# Fitting an antibody to mouse D-dopachrome decarboxylase

How can one binder suit both a cluster of charges and the partly nonpolar helices beside it? This site on mouse D-dopachrome decarboxylase poses that problem. Charged groups need partners to replace the water they lose on binding, while nonpolar surfaces need side chains of matching shape.

Target sequence: PFVELETNLPASRIPAGLENRLCAATATILDKPEDRVSVTIRPGMTLLMNKSTEPCAHLLVSSIGVVGTAEQNRTHSASFFKFLTEELSLDQDRIVIRFFPLEAWQIGKKGTVMTFL

Starting antibody Fv, heavy and light variable domains: VH: EVQLLESGGGLVQPGGSLRLSCAASGFIDDDDLFSWVRQAPGKGLEWVSSIKGSGGSTYYADSVKGRFTISRDNSKNTLYLQMNSLRAEDTAVYYCARKRFPSPRVPRSKIVWGQGTTVTVSS VL: QAVLTQPASLSASPGASASLTCTLRSGSRITIYNVYWYQQKPGSPPQYLLRYLTDFNKQQGSGVPSRFSGSKDASANAGILLISGLQSEDEADYYCMILHSFRFVFGGGTKLTVL

Structure prediction before any mutation:
């Protein structure tokens, strides 16, 4: 799985060790091996949400097989929102999550695609 | 249904060695996590060691590092715990456990436990 | 480095409720972990009860009565097993567990006595 956090919070307001905790949280929420989770955190972004530049965040969650239905994503969304509001001290109305289902052929690894691995 | 079966327990003297086996049923994914967990008489559960289904990553509790080795057979269906320099405090029921992760072949997973095998370390 | 702490014992009356705590002592928050609960009666192996991550991501073990439920107390950094409508057969040892960095971390267990 790939998880990318974009926020207009400055780097100084990102809790220390958030990358490791987000990795563990993603692995638990998606029920995927923790060593298969790739985490990116992008602080200091220029973001506009609901015509406001107040503190906010986007989370992009990409994975094979576990983000493909509304029922799955409803469950994931609830868990990720609880994690993000707790970690970043953001209101729920300042967070948006995008789920992106991937197929194995869309992921390059070891010079090939996951379909052949 | 039994999906993990431990064997190899027995009575051994302090300083001795013993090899535990855990037979797993079904397909083994490289990401499966196999673990040994023990319980001494009258005591709680203690994690001992883990290995990934690929056999590449191993983890040990501090209490057993340097004495125990977790491994897998190249046939892929058997997990081992080689126990050396055994001490009285290693006396316990040893359980094998398996955490499976969701994949196209395994849509949901949980942690599965074996029935346990007893190791007694006594003079 | 993760340590789960449970009270050694707890007593409660039949028909009452028992709240068993499982406190995570580490730099990590309990909120990111599935908290697994096991029941063990004398002479038997531990039996899986339930797993709790959030109210929308939890699992009851097969055949486990609905009076067993999981939750978390974020302020105490703890998982909680609630047993309501206590019955004499609920007298047992209860263990919590998390999967942390490919290691199973167990609490020390709580002996529940139903008086």
């Amino acid at each position: 799985p790939f998880v990318e956090l974009e926020t207009n919070l400055p780097a100084s307001r990102i809790p220390a060790g958030l990358e490791n905790r987000l990795c563990a949280a993603t692995a638990t929420i998606l029920d995927k091996p923790e060593d298969r989770v790739s985490v990116t955190i992008r602080p200091g972004m220029t973001l506009l949400m609901n015509k406001s530049t107040e503190p906010c965040a986007h989370l992009l969650v990409s994975s094979i097989g576990v983000v493909g239905t509304a029922e799955q994503n409803r469950t994931h969304s609830a868990s990720f929102f609880k994690f993000l509001t707790e970690e970043l001290s953001l209101d729920q109305d300042r967070i948006v999550i995008r789920f992106f289902p991937l197929e194995a052929w869309q992921i390059g690894k070891k010079g090939t695609v996951m379909t052949f691995l | 249904e039994v999906q993990l079966l431990e064997s190899g327990g027995g009575l051994v003297q302090p300083g001795g060695s013993l090899r535990l086996s855990c037979a797993a049923s079904g397909f083994i994914d490289d990401d499966d996590l196999f673990s040994w967990v023990r319980q001494a008489p009258g005591k709680g559960l203690e994690w001992v060691s883990s290995i990934k289904g690929s056999g590449g990553s191993t983890y040990y509790a501090d209490s057993v590092k340097g004495r125990f080795t977790i491994s897998r057979d190249n046939s892929k269906n058997t997990l081992y715990l080689q126990m050396n320099s055994l001490r009285a405090e290693d006396t316990a029921v040893y359980y094998c456990a398996r955490k499976r992760f969701p994949s196209p072949r395994v849509p949901r997973s949980k942690i599965v436990w074996g029935q346990g095998t007893t190791v007694t370390v006594s003079s | 480095q993760a340590v789960l702490t449970q009270p050694a014992s707890l007593s409660a009356s039949p028909g009452a409720s028992a709240s068993l705590t499982c406190t995570l002592r580490s730099g990590s928050r309990i909120t990111i972990y599935n908290v697994y609960w096991y029941q063990q009666k004398p002479g038997s192996p531990p039996q899986y009860l339930l797993r709790y991550l959030t109210d929308f991501n939890k699992q009851q073990g097969s055949g486990v009565p609905s009076r067993f439920s999981g939750s978390k107390d974020a302020s105490a950094n703890a998982g909680i097993l609630l047993i309501s409508g206590l019955q004499s057969e609920d007298e047992a040892d209860y263990y919590c567990m998390i999967l942390h960095s490919f290691r199973f971390v167990f609490g020390g267990g709580t002996k529940l006595t139903v008086l």

All structures here are modelled, and each verdict on binding is computed from them, not measured. Numbering runs sequentially along each chain and follows no antibody convention. Each mutant is compared with the parent, meaning the best design so far. Replacements come in groups, so an outcome belongs to the whole group.

## The charged stretch and its neighboring helices

Q: What happens with heavy Lys52Tyr in CDR-H2 and heavy Phe101Val in CDR-H3?

A: The mutant is expected to be a far weaker binder, and the parent stays. Heavy Lys52 forms a salt bridge with target Asp35, despite lying near the like charge of target Arg36, and heavy Phe101 rests against target Lys32 and Pro33. The mutant has no reliable modelled placement, so its contacts are unknown. Losing both a charge pair and a broad ring plausibly explains the result.

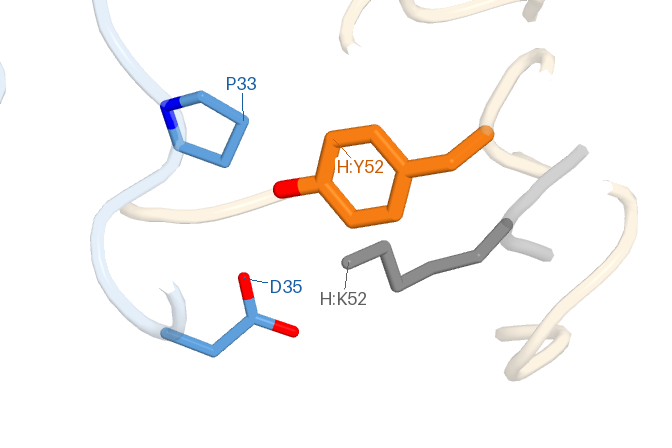
Heavy Lys52Tyr near target Pro33 and Asp35, with the old side chain gray, the new one orange and the target residues blue. These views use one predicted model apiece and draw its polar contacts as dashes; a bond that most other predictions lack is treated as absent in the text.

Q: How do light Ile32Tyr in CDR-L1 and light Leu53Ser in CDR-L2 fare?

A: The pair is predicted to be neutral and is not carried forward. Like isoleucine, light Tyr32 lies against target Ala25 and Phe83 and makes a backbone hydrogen bond to Thr28, but it adds a hydrogen bond to target Glu86. Light Leu53 covers target Thr28 and Ile29, whereas the smaller serine only grazes Thr28. Light Phe102 also loses its packing against target Glu34. Gains and losses may cancel.

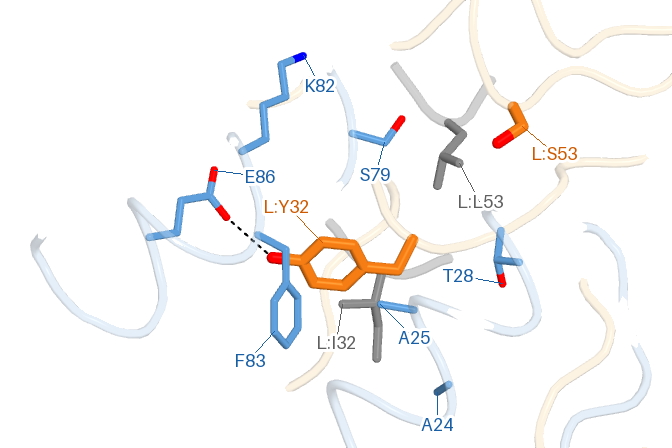
Light Ile32Tyr and Leu53Ser, with target residues including Ala25, Thr28, Phe83 and Glu86.

Q: What follows from heavy Asp31Gln in CDR-H1 with light Phe56Trp in CDR-L2?

A: Predicted affinity is lower, so the parent is retained. Heavy Asp31 sits against target Pro33 and Arg36 and forms a salt bridge with the arginine, while light Phe56 just brushes target Thr75. The mutant cannot be placed with confidence. Neutral glutamine would ease repulsion from nearby target Asp35 but forfeit the salt bridge, and the bulkier tryptophan may carry its own cost.

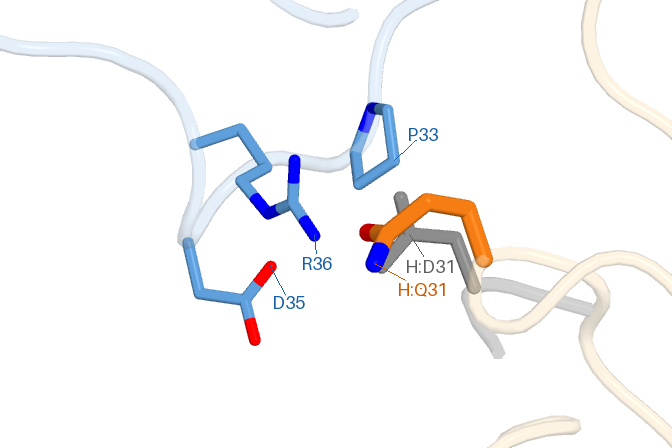
Heavy Asp31Gln beside target Pro33, Asp35 and Arg36.

Q: What is the effect of heavy Lys99His in CDR-H3 and light Phe102Tyr in CDR-L3?

A: The predicted effect is negative, and neither is kept. In the parent, heavy Lys99 makes a salt bridge with target Asp31, and light Phe102 lies against target Glu34 and Asp35. The mutant's binding geometry is uncertain. Histidine is shorter than lysine and mostly uncharged, so it probably serves the aspartate poorly, while tyrosine adds a hydroxyl that needs room and a partner.

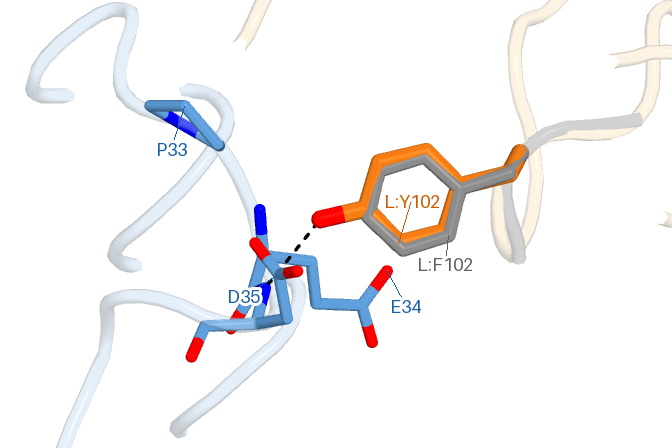
Light Phe102Tyr beside target Pro33, Glu34 and Asp35.

Q: How does the design respond to heavy Asp31Trp, light Tyr33Ser in CDR-L1 and light Phe102Arg?

A: These replacements are predicted to be severely damaging, and the parent stands. They remove the acid that pairs with target Arg36, a faint touch on target Thr28, and the ring against target Glu34 and Asp35. Arginine might seem a natural partner for those acids, but no dependable model of the complex emerges to show such a pairing.

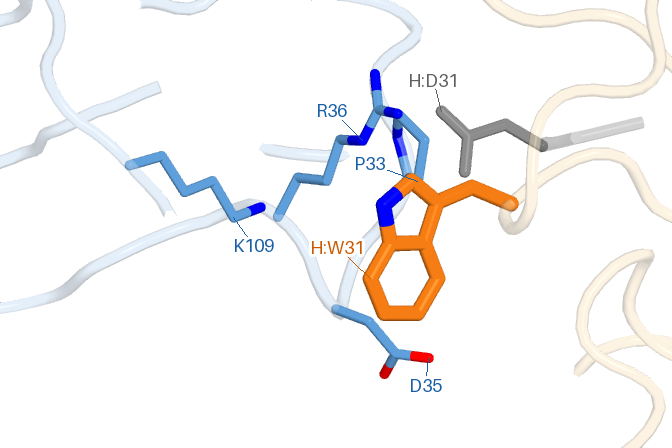
Heavy Asp31Trp with target Pro33, Asp35, Arg36 and Lys109.

## The third loops and the light-chain flank

Q: What comes of light Thr31Ile in CDR-L1, together with light Phe56Leu and Phe102Leu?

A: The mutant is expected to be a stronger binder and becomes the parent. Light Ile31 packs against target Glu86, which threonine hardly reaches. Light Leu56 remains peripheral, skimming target Ala78 as well as Thr75. Light Leu102 keeps the contact with target Asp35 but gives up Glu34, which gains a backbone hydrogen bond from light Ser101. The smaller leucine may let CDR-L3 settle differently, though the isoleucine's added packing could matter as much.

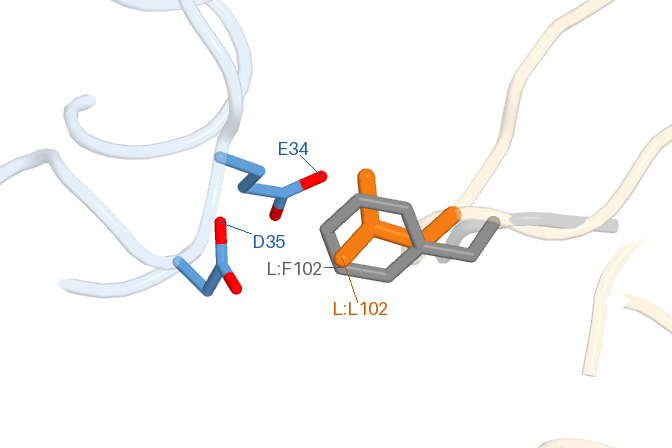
Light Phe102Leu beside target Glu34 and Asp35.

Q: What do heavy Pro102Leu in CDR-H3 and light Ser101Lys in CDR-L3 do?

A: Predicted affinity is much higher, and both pass into the parent. Heavy Pro102 rests on target Asp31. Leucine keeps that contact, reaches target Val66, and makes a backbone-to-backbone hydrogen bond with Asp31 and a backbone hydrogen bond to target Lys32. Unlike proline, leucine has a backbone NH to donate, which may contribute along with its nonpolar reach.

Light Lys101 loses serine's hydrogen bond to target Glu34 and only brushes that residue in this model. Elsewhere, light Ile32 gains packing against target Ala24, and light Asn34 loses it against target Thr28.

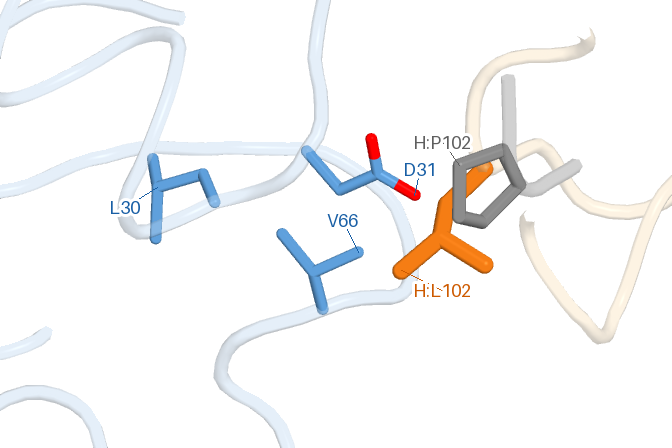
Heavy Pro102Leu with target Leu30, Asp31 and Val66.

Q: How does a mutant with light Ile32Tyr, Asn57Met in CDR-L2 and Lys101Tyr compare?

A: It is predicted to be strongly deleterious and is set aside. Light Ile32 touches target Arg21, Ala24, Ala25 and Phe83, and tyrosine gives up Arg21 and Ala24 while hydrogen bonding to target Glu87. Light Met57 adds target Ile29 to the existing Thr75 contact, and light Tyr101 gains packing and a backbone hydrogen bond at target Glu34. However, light Ile31 slips off target Glu86, and light Leu53 off Ile29. The larger side chains may gain contacts at their neighbors' expense.

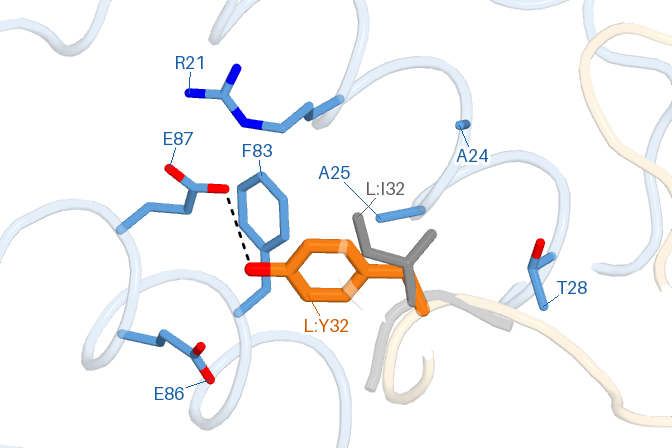
Light Ile32Tyr among target residues including Arg21, Ala24, Ala25, Phe83 and Glu87.

Q: What happens with heavy Ser109Lys in CDR-H3 and light Leu102Arg?

A: The predicted effect is negative, so the parent is unchanged. Light Arg102 keeps leucine's packing against target Asp35 and adds a salt bridge. Heavy Lys109, however, merely leans on target Asp31, where serine makes a hydrogen bond. Packing also lapses between heavy Asp31 and target Arg36, light Ile32 and target Ala24, and light Asn57 and target Thr75. Complementary charge apparently does not make up for the disturbed fit.

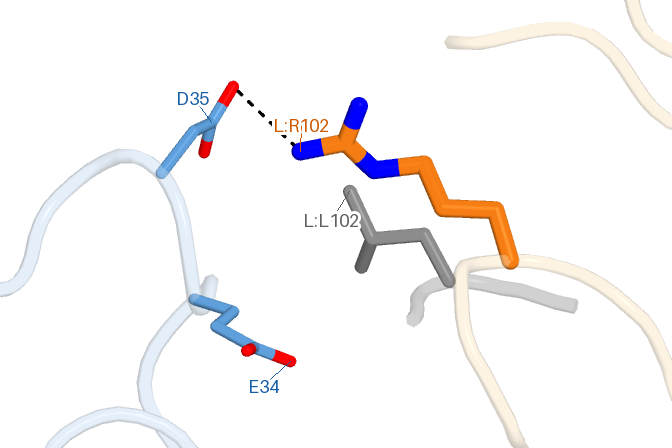
Light Leu102Arg beside target Glu34 and Asp35.

## The helical face and the loop around target Asp31

Q: What results from heavy Arg100Thr in CDR-H3 with light Ile32His and Leu53Tyr?

A: This mutant is expected to be a weaker binder and is not adopted. Heavy residue 100 scarcely meets target Asp31 in either form, and light Tyr53 covers target Thr28 and Ile29 as leucine does. Light His32 keeps most of isoleucine's contacts but loses target Ala24.

Target Glu86 loses its salt bridge with light Arg29 and its packing with light Ile31. These losses may outweigh the new contacts of heavy Pro104 with target Gly65, light Tyr33 with target Ala24, and light Leu102 with target Pro33.

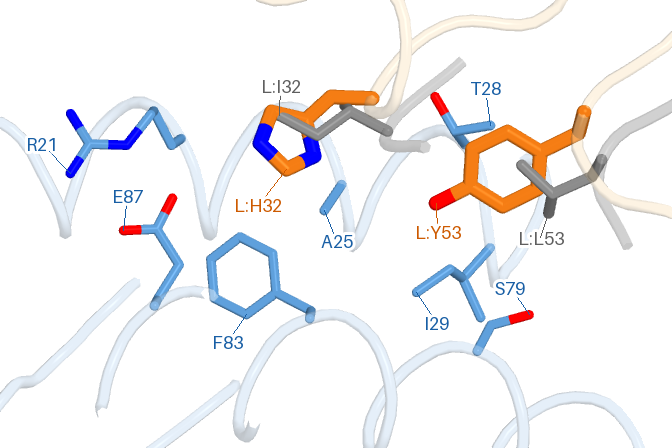
Light Ile32His and Leu53Tyr, with target residues including Arg21, Ala25, Thr28, Ile29 and Phe83.

Q: How do heavy Asp31Glu and Arg100Asn fare?

A: They are predicted to be tolerated, with about the same affinity, and the parent stays. Heavy Glu31 reproduces aspartate's packing against target Pro33 and Arg36 and its salt bridge to Arg36, still close to target Asp35. Heavy Asn100, like arginine, only skims target Asp31. This suggests that charge matters more than exact length at heavy position 31.

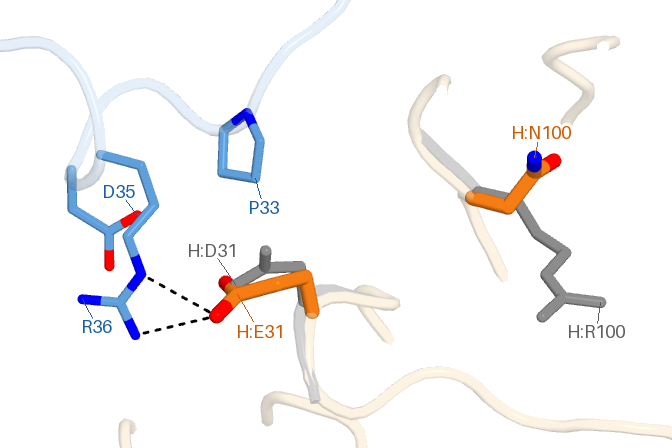
Heavy Asp31Glu and Arg100Asn, with target Pro33, Asp35 and Arg36.

Q: What is the effect of heavy Leu102Lys with light Tyr33Phe and Asn57Asp?

A: Predicted affinity is lower, and none is carried forward. The direct contacts explain little. Heavy Lys102 retains the backbone hydrogen bonds and the packing against target Asp31 and Val66, with further backbone bonding to Asp31. Light Phe33 still grazes target Thr28, and light Asp57 still meets target Thr75.

The cost may lie in placing a charge beside nonpolar Val66, or in shifts elsewhere. Light Ile31, Ile32 and Leu53 lose target Glu86, Ala24 and Ile29 respectively, although light Leu102 gains target Pro33.

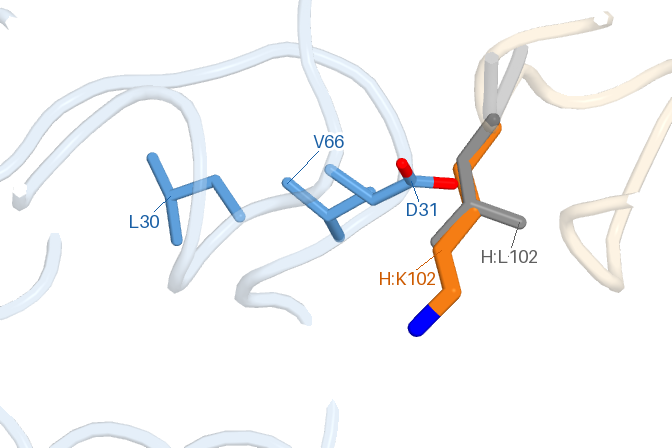
Heavy Leu102Lys with target Leu30, Asp31 and Val66.

Q: What follows from heavy Asp31Val and Phe101His with light Ile31Asn?

A: The predicted effect is strongly negative, and the parent is retained. Valine cannot form heavy Asp31's salt bridge with target Arg36. Histidine is smaller and more polar than heavy Phe101, which now spans target Asp31, Lys32 and Pro33, and asparagine replaces the isoleucine lying against target Glu86. Any of these could contribute, but the mutant's placement is too uncertain to assign contacts.

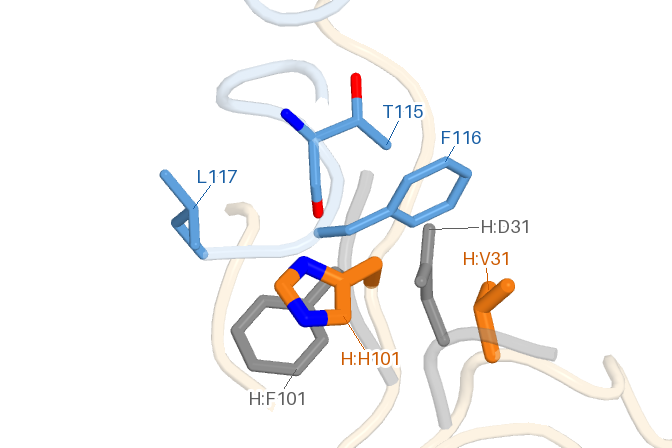
Heavy Phe101His and Asp31Val, with the old binder laid onto the new pose and target Thr115, Phe116 and Leu117 drawn.

## The rim and the helical face

Q: What do heavy Arg108Ile and Lys110Thr in CDR-H3 do alongside light His100Gln in CDR-L3?

A: The combination is predicted to be beneficial and becomes the parent. Neither heavy position has a lasting contact with the target before or after. Light Gln100 just reaches target Glu34, where histidine has no stable contact, and light Leu102 gains packing against target Pro33. These small changes do not clearly explain the outcome. An effect on loop shape or overall charge is possible.

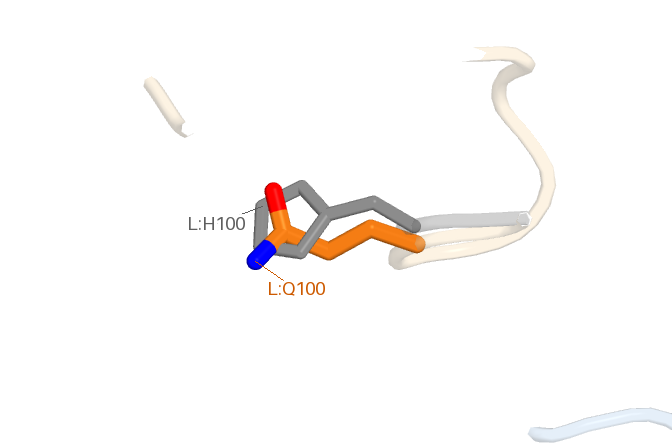
Light His100Gln, with no target residue close enough to be drawn.

Q: How does the design respond to light Ile32Tyr with light Thr54Asn in CDR-L2?

A: The pair is predicted to be damaging, so the parent stands. Light Tyr32 keeps target Phe83 and the backbone hydrogen bond to Thr28, but trades target Arg21, Ala24 and Ala25 for packing and a hydrogen bond at Glu87. Light Asn54 hydrogen bonds to target Ser79, against which threonine packs. Heavy Asp31 also moves away from the like charge of target Asp35. The new polar contacts may not repay the lost packing.

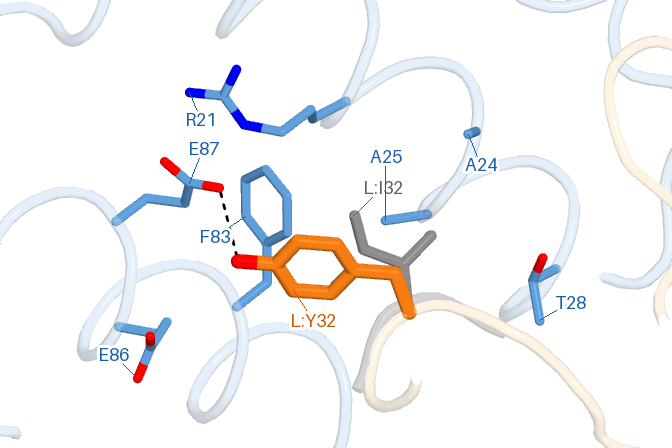
Light Ile32Tyr with target residues including Arg21, Ala25, Thr28, Phe83 and Glu87.

## The whole interface

The best design carries heavy Pro102Leu, Arg108Ile and Lys110Thr, and light Thr31Ile, Phe56Leu, His100Gln, Ser101Lys and Phe102Leu. It is expected to be a far stronger binder than the starting antibody, and its interface is modelled with confidence.

Final sequence: VH: EVQLLESGGGLVQPGGSLRLSCAASGFIDDDDLFSWVRQAPGKGLEWVSSIKGSGGSTYYADSVKGRFTISRDNSKNTLYLQMNSLRAEDTAVYYCARKRFLSPRVPISTIVWGQGTTVTVSS VL: QAVLTQPASLSASPGASASLTCTLRSGSRIIIYNVYWYQQKPGSPPQYLLRYLTDLNKQQGSGVPSRFSGSKDASANAGILLISGLQSEDEADYYCMILQKLRFVFGGGTKLTVL

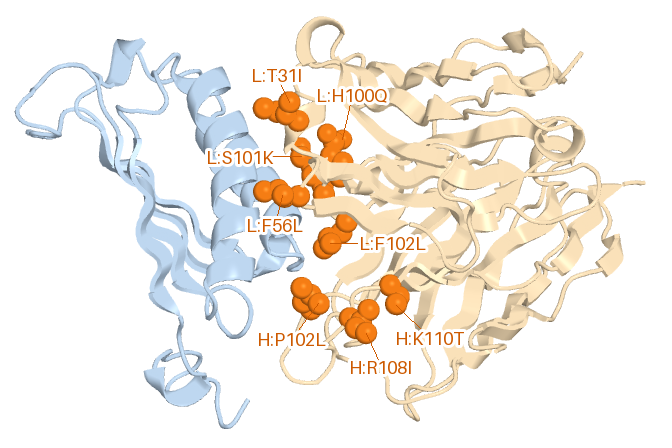
The final complex, with the target pale blue, the binder pale orange and the side chains that differ from the start as orange spheres.

Along the charged stretch, the predictions favor well-placed partners: an acid at heavy 31 for target Arg36, lysine at heavy 52 for target Asp35, and heavy Lys99 and Ser109 for target Asp31. They favor nonpolar packing around these, with heavy Phe101 across target Asp31 to Pro33 and light Leu102 against Pro33 and Asp35. Heavy Leu102 combines backbone hydrogen bonding with reach to target Val66, and in the final model light Lys101 makes a backbone hydrogen bond to target Glu34.

On the helices, they favor branched aliphatic side chains: light Ile32 against target Ala24, Ala25 and Phe83, light Leu53 on target Thr28 and Ile29, and light Ile31 on target Glu86, which also pairs with light Arg29.

The predictions disfavor mutants that remove the established salt bridges, or that put lysine at heavy 102 or 109 or arginine at light 102. Rings at light 32 bring no predicted gain, appearing in a neutral mutant of the starting design and in weaker mutants of later parents. Since no replacement is tested alone, these preferences are inferences from combinations.